# Reading mutations in a minibinder against TabA

The target is the biofilm protein TabA from Martelella.

Target sequence: MITGHLDCLQRAGNEFPDAVFSVLDALAVMDFHDIEDGEIALAGHGLTARLFSLQTHPREAGKAESHLENIDIHLVVSGAEKIVQAPLTDAVDATRQGQHENDNLFYDLPAEPVTAVTLKPGDFAVLFPWDLHAPGCSVPGEDSVRKVVVKLPLASLKAG

Starting binder sequence: GFFTVRVRVRLRKGEDLFERMERLAAEVRAANAEFLRRQGDDEPPRVAVAAQMRDGEVIFSASVRRADRALLERLAEILRR

Here is the predicted structure of the unmutated complex.
């Protein structure tokens, strides 16, 4: 998992994979307050971003997910959320409850230890296929989040 | 801040949205690079080209870090091609 803020992106140097940095840099140049919720096609990688709002939920009501072939890039535009993350170890993967559509795998969150990250406007999280995650968790004082999600093929990292 | 130009167009019959966007992004980047060079700025251009489908049409947007009125008019022309 990579976390950060768009305001610090240009200071990152070479710490990010090129394909990940390229997507984050494109998002940093955009102004989402004038953009309607929905699918946004992005030039450069043939990628589609989803801009949407959701009501957050208690962590206990959340389900964990991972993706087989895609990296998730999450950016908070307004409101806030917590994302709970744990490593997708072999022992955790053996507890897989199902698969939905082509790329989504579902799990219960493992018992501790887990990581919880709070994302506020301009904060991002990059979630690899080995990052088990439960997004949309409540932050005290915030009931909702408006966010961008981009699915970046893991294979894009090898092309660099 | 950043400067954004938006145009609403109808895709041509059989036109591939992503192919058009790649061509538009290359042209926007080149126009911004030329503008920056004329300003004595040697930093690479930072641009985003995006599209949303709306009511059977496409809204193309181009966002750049620095612009003047002439560049913004040029970007609008590029997005309509």
């Amino acid at each position: 998992m990579i976390t950060g803020h768009l305001d610090c992106l240009q200071r990152a140097g070479n710490e990010f994979p090129d394909a990940v940095f390229s997507v984050l840099d494109a998002l940093a140049v955009m102004d989402f307050h004038d953009i309607e919720d929905g699918e946004i096609a992005l030039a450069g990688h043939g990628l589609t971003a989803r801009l949407f709002s959701l009501q957050t939920h208690p962590r206990e009501a959340g389900k964990a997910e991972s993706h087989l072939e895609n990296i998730d890039i999450h950016l908070v535009v307004s409101g806030a959320e917590k994302i709970v993350q744990a490593p997708l170890t072999d022992a955790v993967d053996a507890t897989r409850q199902g698969q939905h559509e082509n790329d989504n795998l579902f799990y219960d969150l493992p018992a501790e230890p887990v990581t919880a990250v709070t994302l506020k406007p301009g904060d991002f999280a990059v979630l690899f296929p080995w990052d088990l995650h439960a997004p949309g968790c409540s932050v005290p004082g915030e009931d909702s989040v408006r966010k961008v999600v981009v699915k970046l093929p893991l294979a894009s990292l090898k092309a660099g | 801040g950043f400067f954004t130009v938006r145009v609403r167009v109808r895709l041509r019959k059989g036109e591939d949205l992503f192919e058009r966007m790649e061509r538009l992004a290359a042209e926007v980047r080149a126009a911004n690079a030329e503008f920056l060079r004329r300003q004595g700025d040697d930093e690479p251009p930072r641009v985003a080209v995006a599209a949303q489908m709306r009511d059977g049409e496409v809204i193309f947007s181009a966002s750049v870090r620095r612009a003047d009125r002439a560049l913004l008019e040029r970007l609008a022309e590029i997005l309509r091609r």

All structures and binding effects described here are predicted by computation, and none has been measured.

## Phe2Tyr/Arg6Trp/Ser63Ile

The binder's Phe2 and Ser63 rest against target Val29, while its Arg6 grazes Asp31, Asp34 and Ile35. Is Phe2Tyr/Arg6Trp/Ser63Ile expected to increase affinity?

No, a large decrease is expected. The variant has no reliable bound pose. All three side chains grow, so crowding is a possible cause.

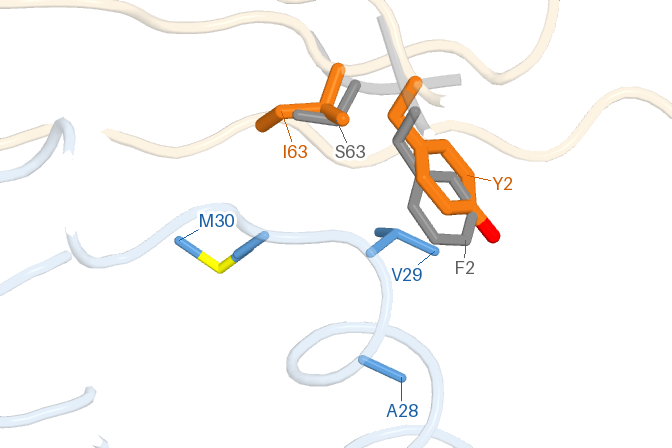
Phe2Tyr and Ser63Ile near target Ala28, Val29 and Met30, with old side chains gray, new ones orange and target residues blue. Each close-up shows one of several predicted models, with close polar atoms joined by dashes; some don't hold up in repeat predictions, and the text doesn't count them.

## Val47Phe

Val47, on the binder's second strand, just brushes target Val29. Briefly, what does Val47Phe do to predicted binding?

It improves it, and this becomes the best design so far. The ring lightly touches target Ala26 as well as Val29. It may cover this nonpolar helix surface better, though such faint contacts explain little.

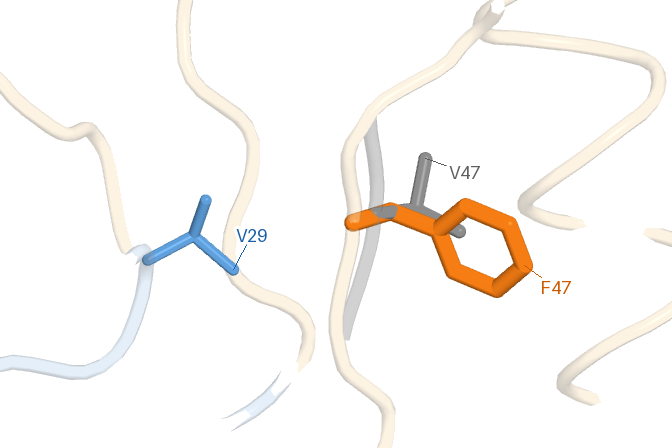
Val47Phe beside target Val29.

## Leu17Ala/Ala51Gly/Gln52Ala

Binder Leu17 grazes target Ala41, and Ala51 pairs with that residue backbone to backbone. Binder Gln52 hydrogen-bonds to the target's Glu36 backbone and lies against Ile40. Is Leu17Ala/Ala51Gly/Gln52Ala predicted to disrupt association?

Yes, severely, and no dependable pose emerges. Glycine may loosen the pairing strand, and alanine lacks glutamine's hydrogen-bonding amide, but the effects cannot be separated.

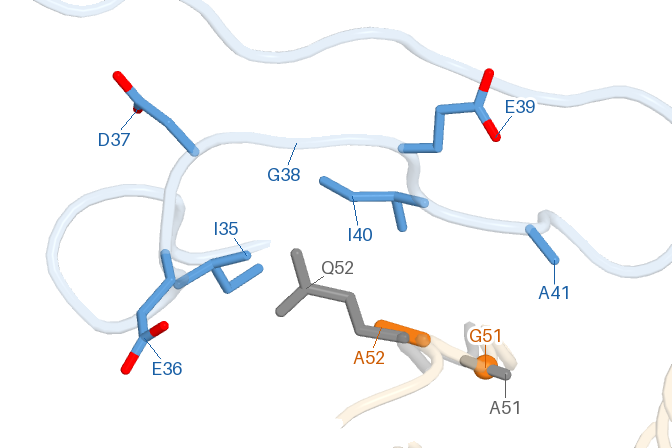
Gln52Ala and Ala51Gly, overlaid on the earlier design's pose, with target Ile35 through Ala41.

## Ala48Gln

Ala48, on the binder's second strand, sits against target Ala26 and Met30. How is Ala48Gln expected to compare with the best design so far?

Binding is likely comparable, so the mutation is set aside. Glutamine keeps both contacts and hydrogen-bonds to target His45 and the Ala43 backbone, while binder Arg6 settles against Asp34. The new bonds may only repay the cost of taking the amide out of water.

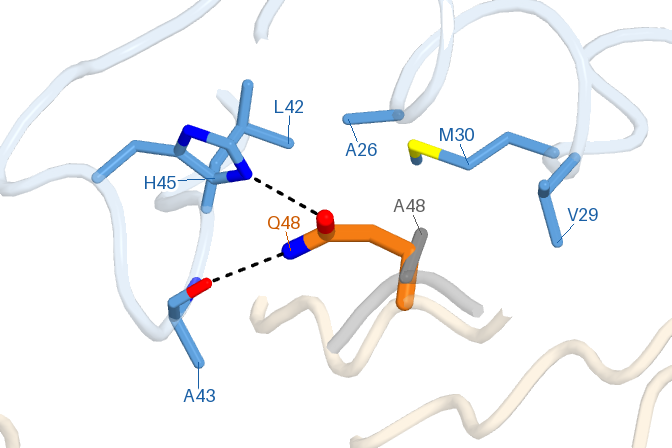
Ala48Gln among target Ala26, Met30, Ala43 and His45.

## Phe2Ile/Phe18Met/Ser61Arg

Binder Phe2 covers target Ala28 and Val29, and Phe18, in the first helix, meets Ala41 and Gly46. Ser61, on the third strand, has no lasting partner. In what direction, if any, would Phe2Ile/Phe18Met/Ser61Arg move predicted binding?

Upward, and all three mutations carry forward. Ile2 keeps Val29 and Met18 keeps Gly46. Arg61 lies against target Ile35 and forms a salt bridge and a backbone hydrogen bond with Asp34. Binder Arg65 gains a bond to the Ala28 backbone, while Ser63 eases off Val29. Arginine plausibly suits the acidic loop, though its share of the gain is unknown.

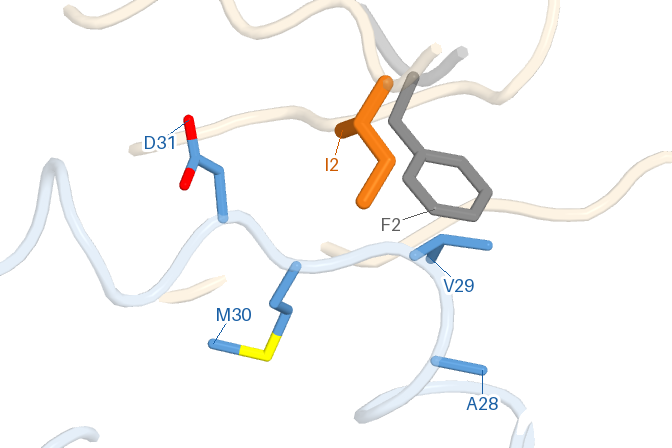
Phe2Ile near target Ala28, Val29, Met30 and Asp31.

## Thr4Ser/Val49Ile/Gln52Arg

Binder Thr4 skims target Asp31 and Asp34. Val49 touches target Ala43 and pairs with its backbone, and Gln52 bridges Ile40 and the Glu36 backbone. Should we expect Thr4Ser/Val49Ile/Gln52Arg to raise affinity?

No, a large drop is expected. Ile49 preserves valine's contacts, but Ser4 loses touch, and Arg52 keeps the backbone bond while leaving Ile40 for Glu36. Binder Ile2 gains Asp31, and Glu22 loses its bond to the target's Gly44 backbone. Uncovering Ile40 and releasing Gly44 may both contribute.

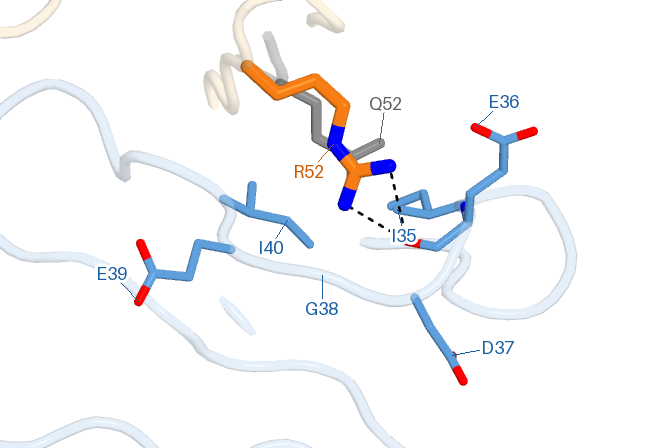
Gln52Arg beside target Glu36 through Ile40.

## Ala25Phe/Ala48Leu/Ala50Lys

Binder Ala25 grazes target Ala43, Ala48 meets Ala26 and Met30, and Ala50 lightly touches Met30, Ile40, Ala41 and Leu42. In short, what is the predicted effect of Ala25Phe/Ala48Leu/Ala50Lys?

It greatly impairs binding, leaving no trustworthy pose. Lys50 is a suspect, since it puts a long, charged side chain among nonpolar neighbors. Size alone is a weak explanation at position 48, which accepts glutamine.

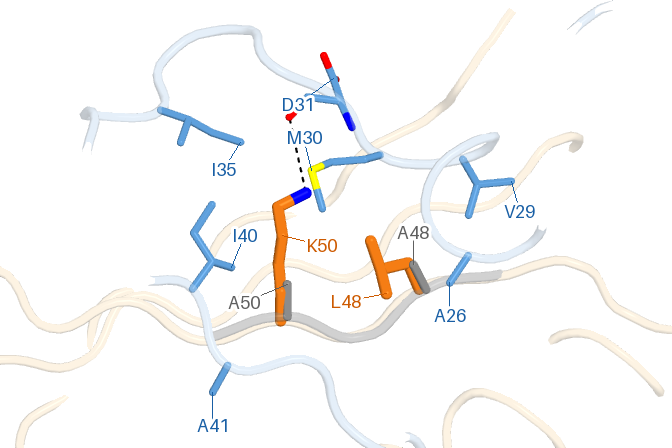
Ala48Leu and Ala50Lys near target Ala26, Met30, Ile40 and Ala41.

## Thr4Ser/Met21Ala/Asp42Pro

Met21, in the binder's first helix, spans target Ala41, Leu42 and Ala43. Thr4 skims target Asp31 and Asp34, and binder Asp42 has no steady partner. Does Thr4Ser/Met21Ala/Asp42Pro disrupt the modelled association?

Yes, association weakens. Ala21 only grazes Ala43, and neither Ser4 nor Pro42 holds the target. Binder Met18, Glu22 and Ala25 move into contact, but Arg65 leaves Ala28 and Val29. The neighbors probably cannot replace methionine's broad nonpolar cover.

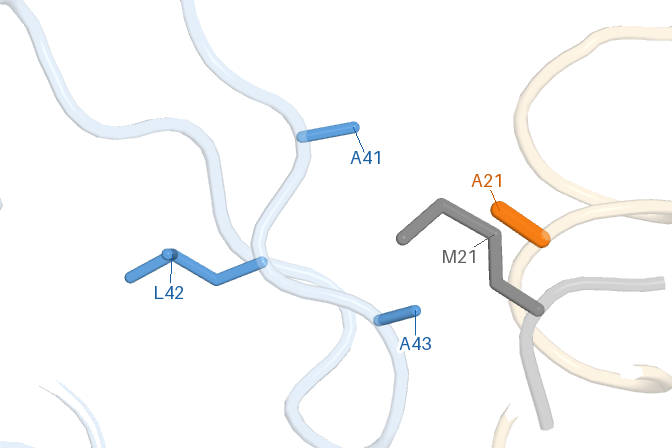
Met21Ala opposite target Ala41, Leu42 and Ala43.

## Phe47Lys/Ala48Ile/Arg61Lys

Binder Phe47 brushes target Ala26 and Val29, Ala48 meets Ala26 and Met30, and Arg61 holds Asp34 and Ile35. How should Phe47Lys/Ala48Ile/Arg61Lys fare against the best design so far?

Binding is likely much impaired, and no pose can be assigned with confidence. Charge beside the nonpolar helix, branching at position 48 or the loss of arginine's hydrogen-bonding tip could each matter.

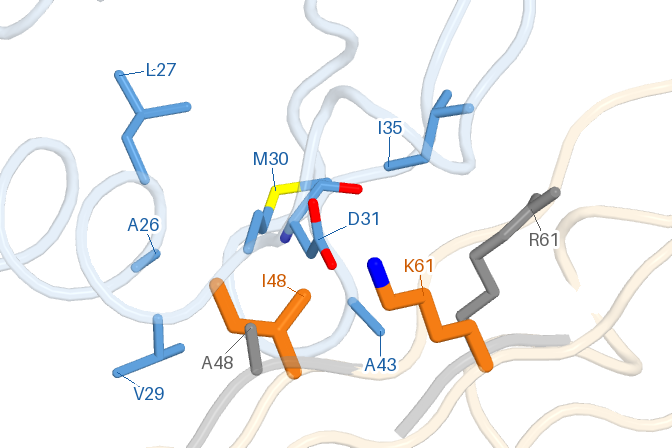
Ala48Ile and Arg61Lys near target Ala26, Met30 and Ile35.

## Ile2His/Glu22Gln/Ala51Thr

Binder Ile2 rests on target Val29, while Glu22 and Ala51 bond to the target backbone at Gly44 and Ala41, respectively. Which way, if any, would Ile2His/Glu22Gln/Ala51Thr shift predicted binding?

Sharply downward. His2 and Thr51 keep the old contacts, but Gln22 lets go. Binder Met21 also loses Leu42, and Arg65 loses Ala28 and Val29. A carboxylate may suit the Gly44 backbone better than an amide, though the scattered losses suggest a wider shift.

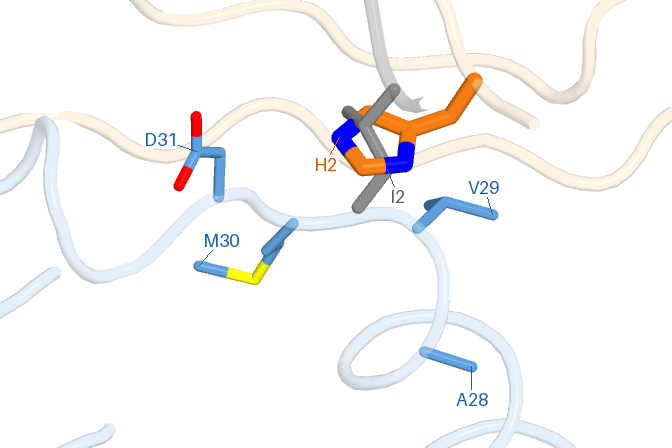
Ile2His near target Ala28, Val29, Met30 and Asp31.

## Arg54Glu/Arg61Leu/Ser63Val

Binder Arg54 and Arg61 form salt bridges with target Glu36 and Asp34, respectively, and Ser63 grazes Val29 and Met30. Is Arg54Glu/Arg61Leu/Ser63Val expected to strengthen binding?

No, a steep decrease is expected. Glu54 puts negative charge beside Glu36, and Leu61 keeps only Ile35. Val63 and several neighbors gain contact with Val29 or Met30, although binder Ile2 and Arg65 lose Val29. The added packing apparently cannot offset repulsion and lost bonds at the acidic loop.

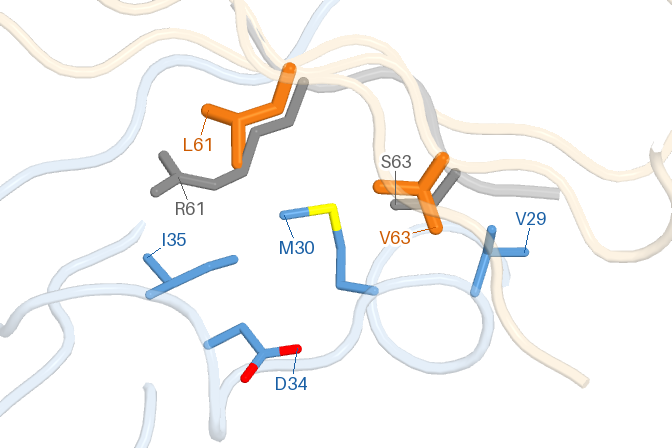
Arg61Leu and Ser63Val with target Val29, Met30, Asp34 and Ile35.

## Glu22Asp/Val49Ala/Arg65Glu

Binder Glu22 bonds to the target's Gly44 backbone, Val49 pairs with and covers Ala43, and Arg65 holds Val29 and the Ala28 backbone. Briefly, how does Glu22Asp/Val49Ala/Arg65Glu affect predicted binding?

It impairs it heavily. Asp22 and Ala49 keep their hydrogen bonds, but Ala49 no longer covers Ala43, and Glu65 disengages. These losses probably outweigh new contacts from binder Met18, Arg46 and Ser63.

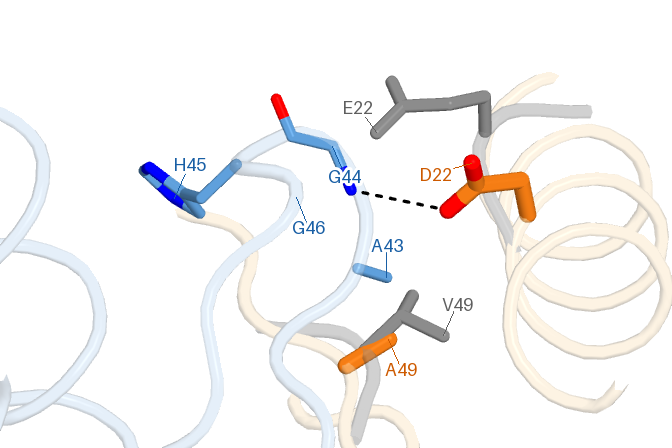
Val49Ala and Glu22Asp beside target Ala43 through Gly46.

## Leu17Glu/Phe47His/Arg54Asn

Binder Leu17 now has no steady target contact, Phe47 brushes target Ala26 and Val29, and Arg54 pairs its charge with Glu36. Would Leu17Glu/Phe47His/Arg54Asn disrupt association in the model?

Yes, association suffers. His47 keeps the light contacts, but neither Glu17 nor Asn54 holds the target. Binder Met21 loses Leu42, while Ala25 gains Ala43. Leaving Glu36 unpartnered may matter, as may a more polar ring by the target helix.

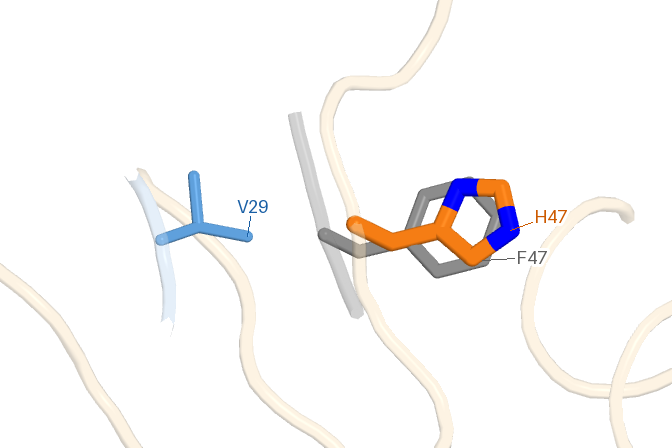
Phe47His beside target Val29.

## Leu17Met/Ala48Gln/Met53Arg

Binder Leu17 and Met53 make no lasting target contact, and Ala48 sits against target Ala26 and Met30. What is expected of Leu17Met/Ala48Gln/Met53Arg relative to the best design so far?

Binding is likely improved, and all three mutations are kept. Gln48 again adds bonds to target His45 and the Ala43 backbone, Met17 grazes Ala41, and Arg53 stays out of contact. Binder Met18, Glu22 and Arg46 gain packing on Ala41, Ala43 and Val29, respectively. Because Ala48Gln alone makes little difference in the earlier design, the gain may depend on the combination.

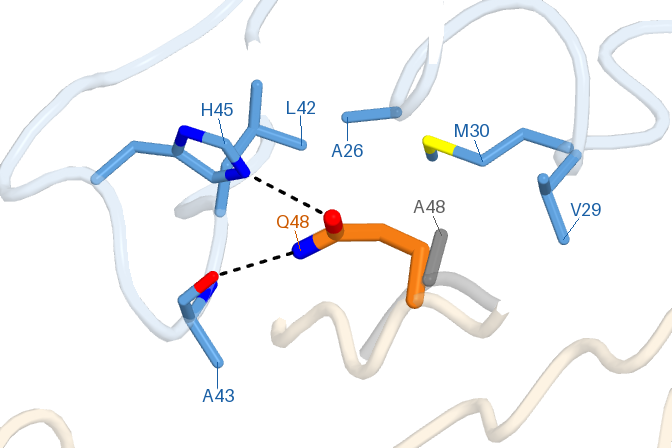
Ala48Gln with target Ala26, Met30, Ala43 and His45.

## Arg54Gln

Binder Arg54 lies along target Glu36, forms a salt bridge with it and bonds to the Asp37 backbone. In which direction, if any, would Arg54Gln move predicted binding?

It stays about where it is, and arginine is retained. Gln54 replaces those contacts with a hydrogen bond to Glu36. The salt bridge therefore seems dispensable when a polar side chain still reaches that residue.

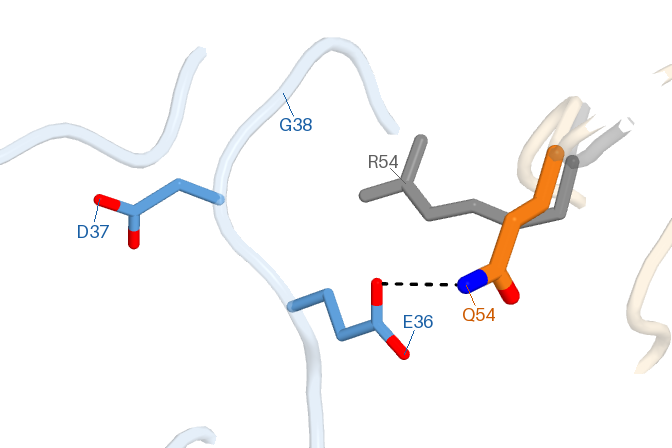
Arg54Gln near target Glu36, Asp37 and Gly38.

## Ala51Val/Gln52Asn/Arg54Tyr

Binder Ala51 pairs with target Ala41, Gln52 engages Ile40 and the Glu36 backbone, and Arg54 holds Glu36 and Asp37. Is Ala51Val/Gln52Asn/Arg54Tyr expected to increase affinity?

No, a decrease is expected. Val51 keeps the pairing, but the shorter Asn52 retains only Ile40, and Tyr54 merely leans on Glu36. Binder Arg61 gains a salt bridge to Glu36, while Gln48 loses Ala26. The missing hydrogen bonds to the acidic loop are a plausible cause.

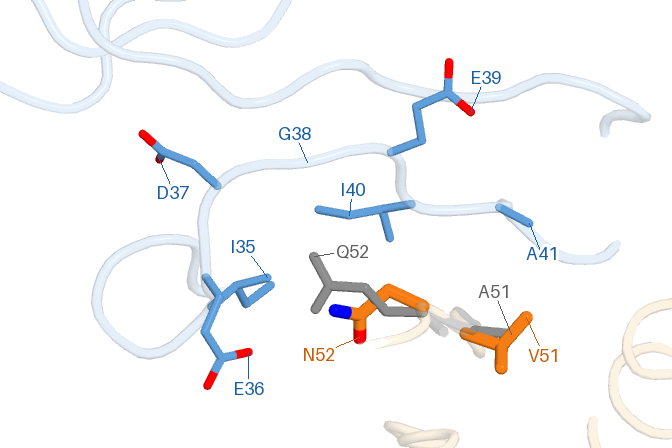
Gln52Asn and Ala51Val along target Ile35 through Ala41.

## What the predictions favor against TabA

The best design overall carries Phe2Ile/Leu17Met/Phe18Met/Val47Phe/Ala48Gln/Met53Arg/Ser61Arg. It has a confidently modelled interface and is predicted to bind far better than the starting design.

Final binder sequence: GIFTVRVRVRLRKGEDMMERMERLAAEVRAANAEFLRRQGDDEPPRFQVAAQRRDGEVIFRASVRRADRALLERLAEILRR

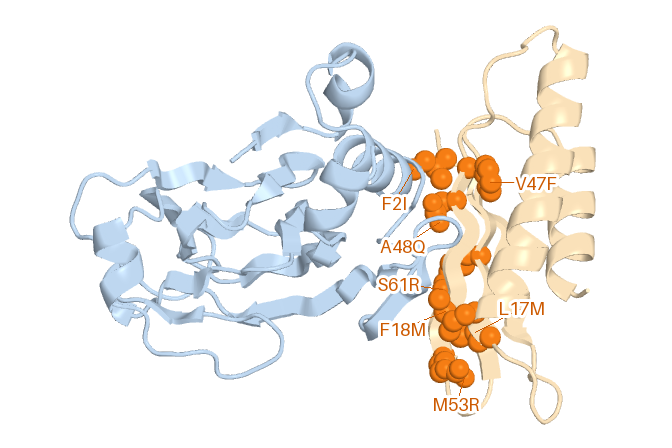
The final complex, with the target pale blue, the binder pale orange and side chains that differ from the start as orange spheres.

The predictions favor a binder strand that pairs with target Ala41 and Ala43 through Ala51 and Val49, with binder Met18 and Met21 supplying nonpolar cover and Glu22 bonding to the Gly44 backbone. Around the target helix, they favor nonpolar Ile2 and Phe47, with Arg46 reaching Asp25 and Arg65 the Ala28 backbone. Binder Gln48 fits between Ala26, Met30 and His45.

At the target's acidic loop, long hydrogen-bond donors are preferred: Arg61 for Asp34, arginine or glutamine at binder position 54 for Glu36, and Gln52 linking the Glu36 backbone to Ile40.

They argue against acidic residues at binder positions 54 and 65, shrinking Met21 or Val49, lysine at 47 or 50, and replacing Ala51 or Gln52. These cautions remain tentative, because each comes from variants with several mutations.